# Substitutions in a nanobody against a Bifidobacterium flavodoxin-like domain-containing protein

Target sequence: MVVVYFSRAGENYGVGNVKVGNTAKLAEAIAEETDAPLIEITRNEPYPEGYDEATSVAQDERRDNARPQITLNGDADALESADIIFLGHPIWWGDAPMPIYTFLEGRDWAGKTIHPFCTHEGSGLGSTPNNIADATGAIVKTGLAVRGTDAQNNADKTAKAVSEWIAKAGL

Starting nanobody, numbered sequentially along the chain: QVQLQESGGGLVQAGGSLRLSCAASGSIISRYMTTWYRQAPGKQREWVATMFTDGVTKYASSVEGRFTLSRDNAKNTVYLQMNSLKPEDTAVYYCNLIYPDAEYWGQGTQVTVSS

Co-folded model of the target and the binder:
């Protein structure tokens, strides 16, 4: 098992300027529960630290169906050998961020199972599990959605949601 | 709290027109992507049209050329002008406001197009 995620530190909705992004907090909780290694997806051109500027770039990317260049930070061999991938992202403008689609489209997903997770402030997962399945052809399981404010400020609630989700998945 | 009120649905004969409204309170509507979806009985929810925050619009191929989005910032409202309506356009129409991390849905408004 591995945890692969994209997250943005800096100014975020409802939590101020954070050193560790909302999705990174959730990914850390999943890695603690599963003892799986973490792999962070980063955009080679960093998003702006300011919320308004970052959301404008994100909307342009979604509108244009962009595939920004990325770097994977972590144990690439663990990723290649894993059959179970926890895939994490924030919800941006009703979808996963475009770096997630760069990651998904650059790989062969044969024999892989994806457990999606997201941070949001009211959208839940939306259509993102279906979009991931369409992009990959992988087996996509029931996902987890946690509010970003809970991921930052309610560690016990977040840990409980993670534990229940992992148990329901039989993992 | 952001709240939506949809209006403008009803019964219309084929070839007719309706204008749907999505009025927001508790926030400024131009800060959102505004999206219309529709759902006919026994069918999955279908994307209809999107207005981006800068006013750029996109439409599903089934409605392009017949439906037009517009925004009145003074009334905090997005409109869906539906012309040349067909019986296939019969559905409940939902307004969806999308913010970067959140979204809000209206209750839906029924549109019925008689042949």

All structures and binding effects here are computed predictions, not experimental measurements.

## Round 1

The predicted binding outlook for F52Q+A102Y is strongly negative, so the starting design remains the baseline. Binder Phe52, in CDR2, rests against target Gln59 and Arg63, while CDR3 Ala102 grazes the target's Glu121–Ser123 loop. The variant cannot be placed reliably; lost aromatic packing or crowding by tyrosine could be responsible.

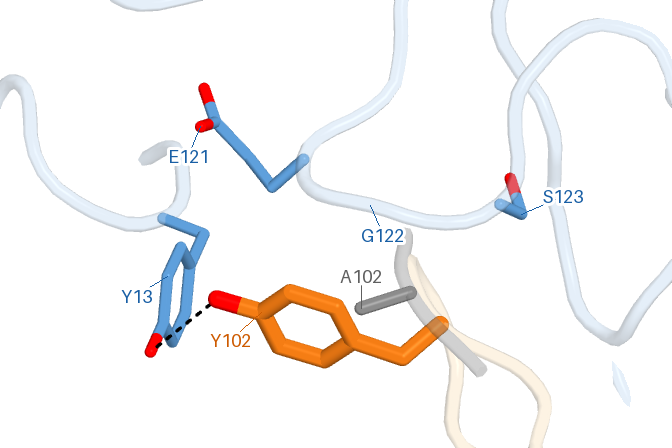
A102Y, with the old side chain gray, the new one orange, and target Tyr13 and Glu121–Ser123 blue. Dashes in these pictures mark polar contacts in a single prediction; the text follows the consensus of the predictions, so the two can differ.

## Round 2

Swapping in M33Q+P100W is expected to weaken binding. In CDR1, Gln33 replaces methionine's packing on target Gln59 with a hydrogen bond. Binder Trp100 extends proline's contacts to target Ala54, Ala58 and Trp92, but binder Asp101 loses its hydrogen bond to target Tyr51. The added bulk may disturb CDR3.

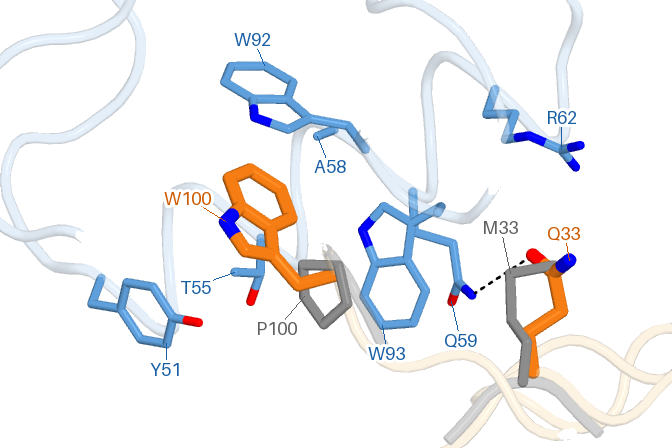
M33Q+P100W beside target Tyr51, Gln59, Trp92 and Trp93.

## Round 3

With K58R+I98R, the binder is predicted to underperform the baseline. Binder Lys58 hydrogen-bonds to the backbone of target Arg63, and binder Ile98 lies against target Trp93. The new arginines instead sit near target Arg63 and Arg62, respectively, suggesting charge repulsion.

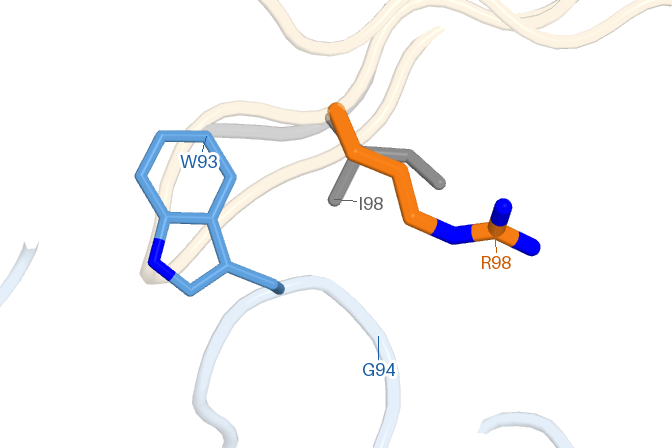
I98R beside target Trp93 and Gly94.

## Round 4

The F52G+T53I+D101S change seems to hurt modelled binding badly, leaving no dependable pose. Besides the Phe52 ring, the binder gives up side chains that hydrogen-bond to the target: Thr53 to its Gln59, and Asp101 to its Tyr51. Their contributions cannot be separated.

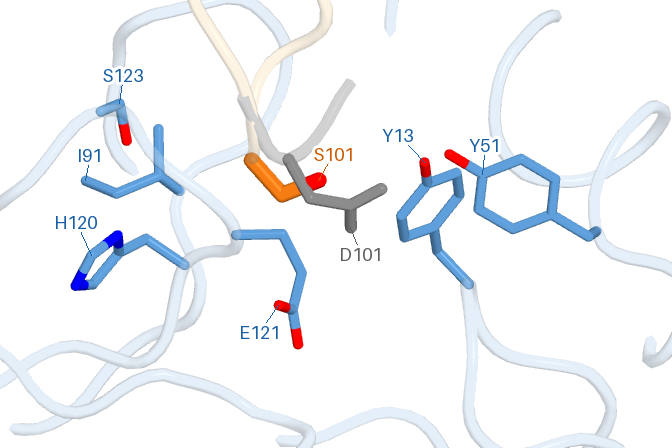
D101S, overlaid on the baseline pose, with target Tyr13, Tyr51 and Glu121.

## Round 5

For F52R+D101W, the computed outlook is very poor, and the binding mode is unresolved. Binder Arg52 would bring positive charge where phenylalanine meets target Arg63, and tryptophan may not fit binder Asp101's place by target Tyr51 and Glu121.

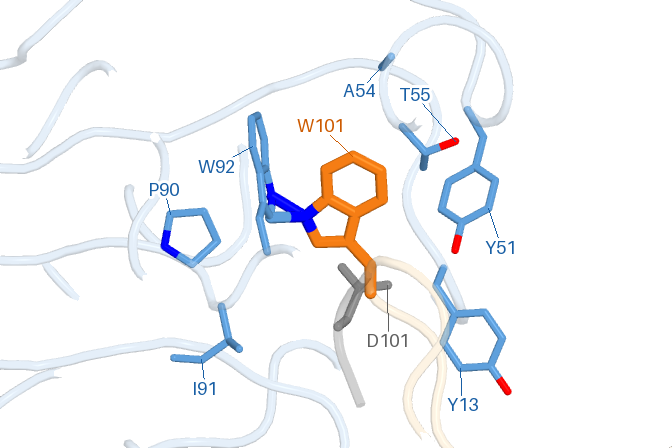
D101W among target Tyr13, Tyr51, Ile91 and Trp92.

## Round 6

Introducing F52I+D101N is predicted to give a much weaker binder, with no credible placement. Isoleucine stays hydrophobic and asparagine resembles aspartate in size, so the binder may need the ring at 52, the carboxylate at 101, or both.

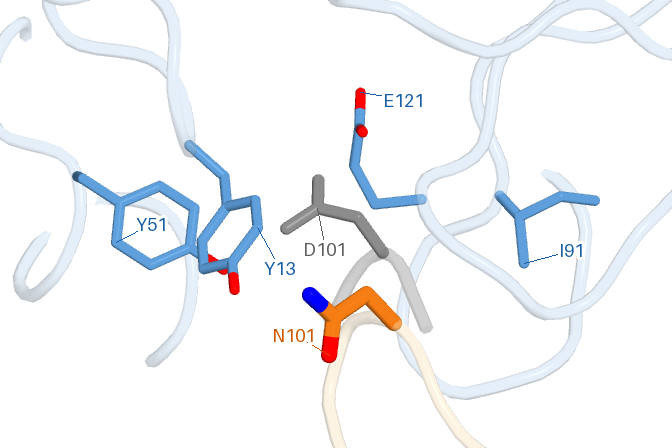
D101N with target Tyr13, Tyr51, Ile91 and Glu121.

## Round 7

Assessed computationally, M33K+V56G+A102S falls far below the baseline. Binder Met33 packs against target Gln59 and Trp93, whereas binder Val56 and Ala102 make only glancing contact. Lysine's charge may be unwelcome near target Arg62, although the variant's pose is too uncertain to tell.

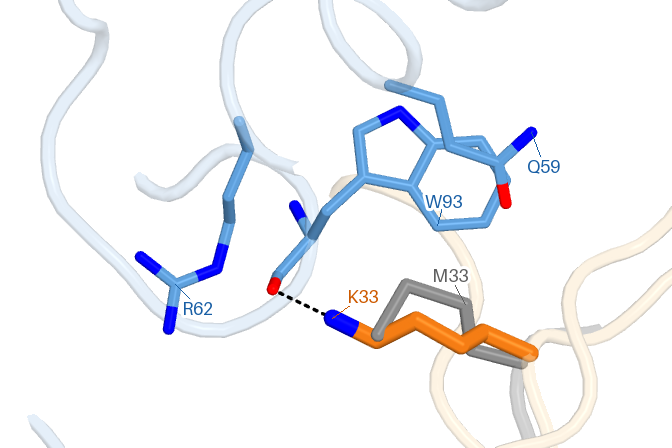
M33K near target Gln59, Arg62 and Trp93.

## Round 8

The T53L+I98V+Y99W change seems to leave predicted binding about the same, and is not kept. Binder Leu53 loses threonine's side-chain hydrogen bond to target Gln59 but retains the backbone bond and packing. Binder Val98 still meets target Trp93, while Trp99 gives up tyrosine's contact with target Tyr13. These substitutions may be tolerated or may offset one another.

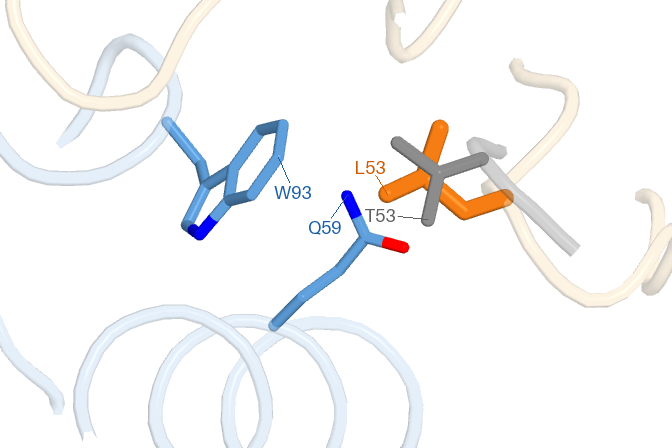
T53L beside target Gln59 and Trp93.

## Round 9

The predicted outlook for D54S+V56I is positive, and this variant becomes the baseline. In CDR2, Ser54 forfeits aspartate's salt bridge to target Arg63, while Ile56 packs against that arginine, which valine only brushes. The larger hydrophobic side chain may be worth more than the salt bridge, but neither substitution is tested alone.

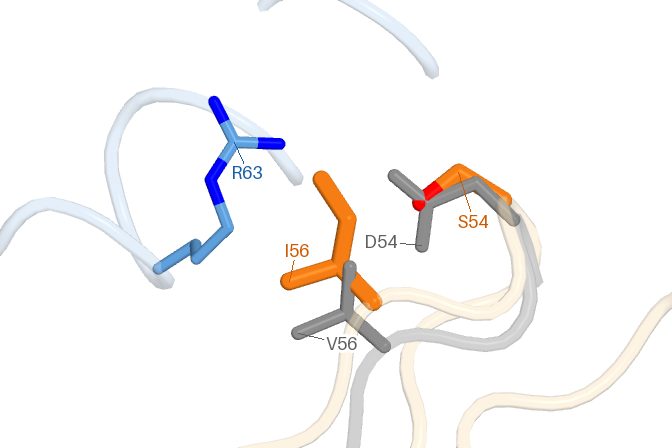
D54S+V56I with target Arg63.

## Round 10

Swapping in T53D+P100G is expected to strengthen binding, and both carry forward. Binder Asp53 preserves the hydrogen bonds to target Gln59 but leaves target Trp93. Binder Gly100 sheds proline's packing yet keeps the backbone hydrogen bond to Trp93.

Binder Tyr99 gains packing with target Tyr51 and Trp93 and a hydrogen bond to target Asp52, while CDR3 loses a backbone bond to target Glu121 and packing with Gly122. Glycine's flexibility may let the loop resettle.

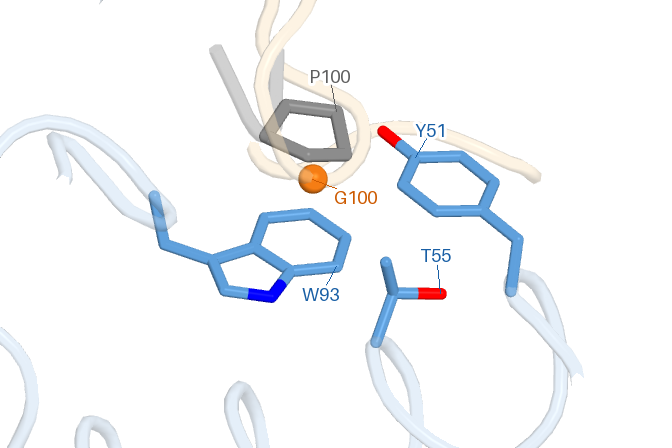
P100G with target Tyr51, Thr55 and Trp93.

## Round 11

With M33N+D53L+Y104M, the binder is predicted to outperform the baseline, and replaces it. The pose shifts. Binder Asn33 lies against target Trp93 and Gly94, where methionine meets Arg62 and Trp93. Binder Leu53 trades hydrogen bonds to target Gln59 for packing with Arg62 and Trp93, whose aliphatic stem and ring plausibly suit leucine. Binder position 104 has no stable contact before or after.

Framework Tyr37 and Trp47 now engage target Ser123 and Gly126, respectively, while binder Phe52 and Ile56 leave target Arg63. The gain may reflect this whole rearrangement.

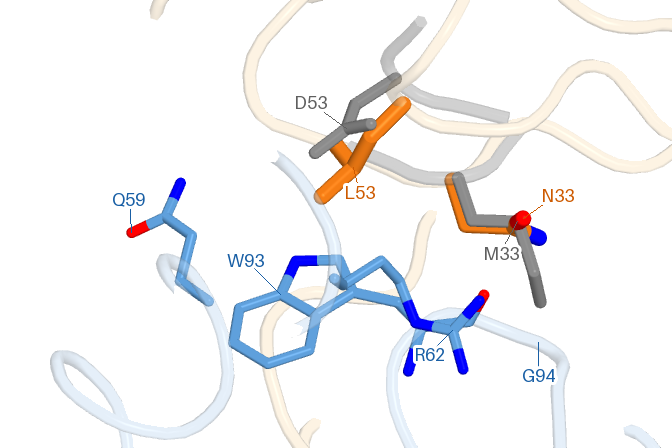
M33N+D53L, with the old binder overlaid on the new pose, near target Gln59, Arg62, Trp93 and Gly94.

## Round 12

The L53I+D101R change appears to damage predicted binding severely, and no trustworthy pose emerges. Binder Asp101 now hydrogen-bonds to target Tyr51 and the backbone of Tyr13, an arrangement a long cation probably cannot reproduce. Isoleucine's branching could also disturb binder Leu53's fit against target Arg62 and Trp93.

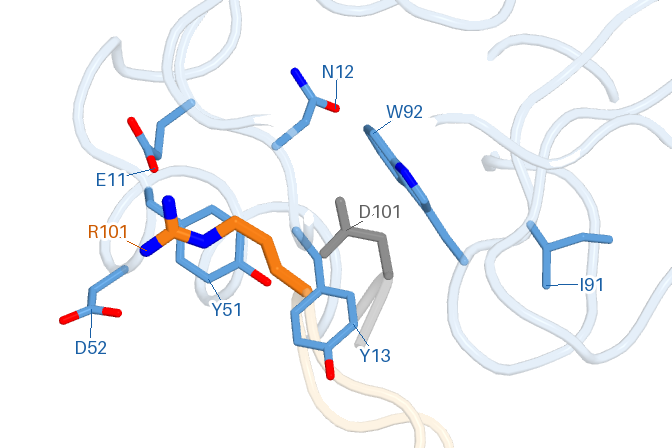
D101R, overlaid on the baseline pose, with target Tyr13, Tyr51 and Asp52.

## Round 13

For I98V+Y99F+G100E, the modelled outlook is strongly negative, with no reliable complex. Phenylalanine lacks the hydroxyl through which binder Tyr99 bonds to target Gln59, and glutamate adds bulk and charge where binder Gly100 meets target Trp93. I98V, part of a neutral combination in the earlier pose, is a less obvious cause.

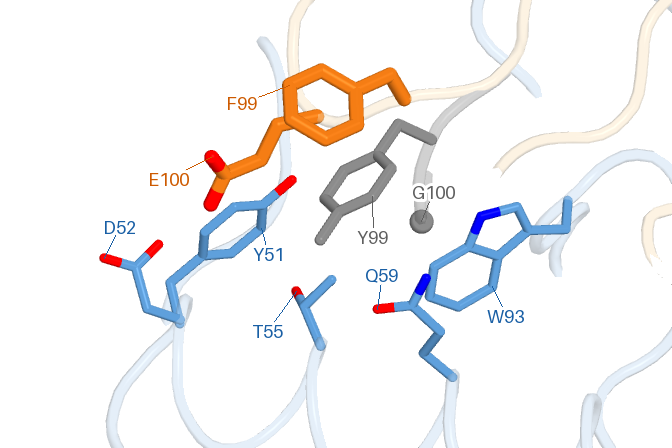
Y99F+G100E, overlaid on the baseline pose, with target Tyr51, Thr55, Gln59 and Trp93.

## Round 14

Introducing Y59D+Y99R+A102S is expected to leave a far weaker binder. Binder Arg99 still touches target Trp93 but loses tyrosine's packing with Thr55 and hydrogen bond to Gln59, a plausible cost. Binder Asp59 drops a faint contact with target Asn130, and Ser102 keeps alanine's contact with target Tyr13. Binder Asn33 and Phe52 also part from target Gly94 and Asp95, respectively.

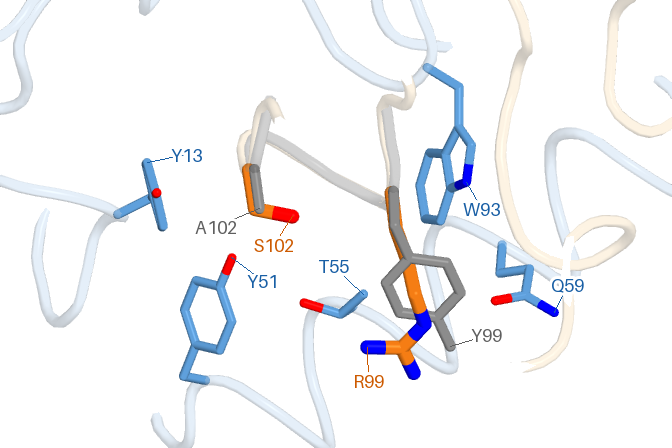
Y99R+A102S with target Tyr13, Thr55, Gln59 and Trp93.

## Round 15

Assessed computationally, N96Q+I98T+G100Q greatly underperforms the baseline. Binder position 96 stays peripheral, and Thr98 loses most of isoleucine's contact with target Trp93. Binder Gln100 adds hydrogen bonds to target Thr55 and Trp92, and binder Tyr99 gains contacts too, but framework Tyr37 releases target Ser123. The new bonds apparently do not repay these losses.

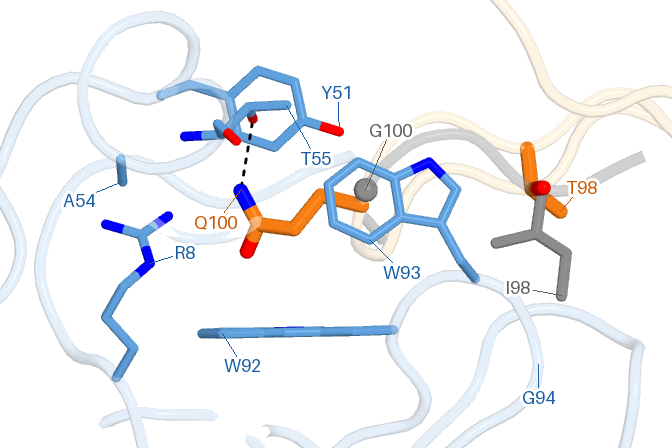
I98T+G100Q with target Thr55, Trp92, Trp93 and Gly94.

## Round 16

The L53I+D101I+E103I change seems to hurt computed binding sharply, leaving the pose undetermined. Binder Glu103 hydrogen-bonds to the backbone of target Glu121, Gly122 and Ser123, and to the serine side chain. Isoleucine's side chain can replace neither these bonds nor those of binder Asp101, a likely explanation, though L53I may contribute.

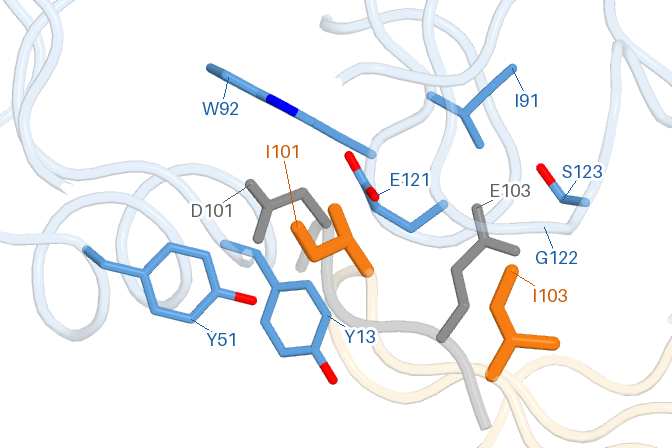
D101I+E103I with target Tyr13, Tyr51 and Glu121–Ser123.

## Round 17

The predicted outlook for F52R+G100D is very unfavorable, and the variant finds no convincing pose. Binder Phe52 now rests on target Asp95, so simple charge repulsion does not explain a penalty for arginine. Losing the ring, or crowding binder Gly100's place beside target Trp93, might.

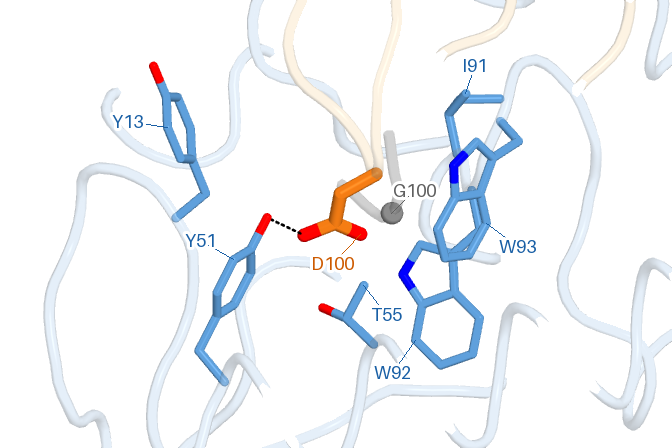
G100D with target Tyr51, Thr55, Trp92 and Trp93.

## Final design

The best design comes from round 11 and carries M33N+T53L+D54S+V56I+P100G+Y104M. It is predicted to bind far better than the start, with a confidently modelled interface.

Final sequence: QVQLQESGGGLVQAGGSLRLSCAASGSIISRYNTTWYRQAPGKQREWVATMFLSGITKYASSVEGRFTLSRDNAKNTVYLQMNSLKPEDTAVYYCNLIYGDAEMWGQGTQVTVSS

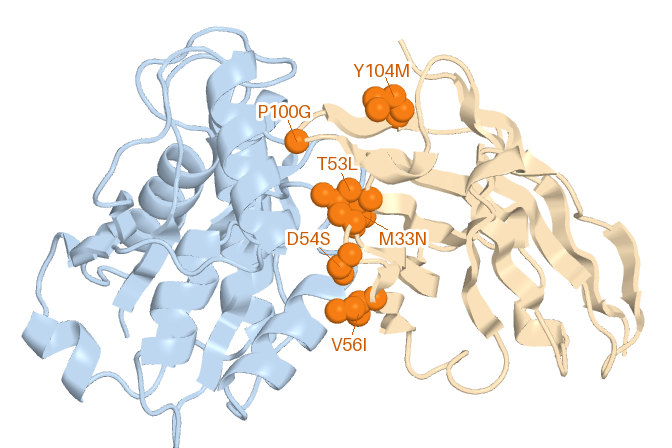
The final complex, with the target pale blue, the binder pale orange and substituted side chains as orange spheres.

## What the target wants from a binder

The predictions favor surrounding target Trp93 with binder Asn33, aliphatic Leu53 and Ile98, and aromatic Tyr99, while a small Gly100 bonds to its backbone. They also favor two binder carboxylates: Asp101 for target Tyr13 and Tyr51, and Glu103 for the target's Glu121–Ser123 loop. Framework aromatics Tyr37, Trp47 and Trp105 widen the interface, and binder Lys58 forms a salt bridge with target Asp134.

Binder Phe52 and Asp101 appear best retained: every variant replacing either lacks a reliable pose. Other changes to avoid in the binder are new positive charges around target Trp93, isoleucine at 53, and bulky or acidic residues at 100, even when they add contacts. Because substitutions always come in combination, these single-position preferences remain inferences.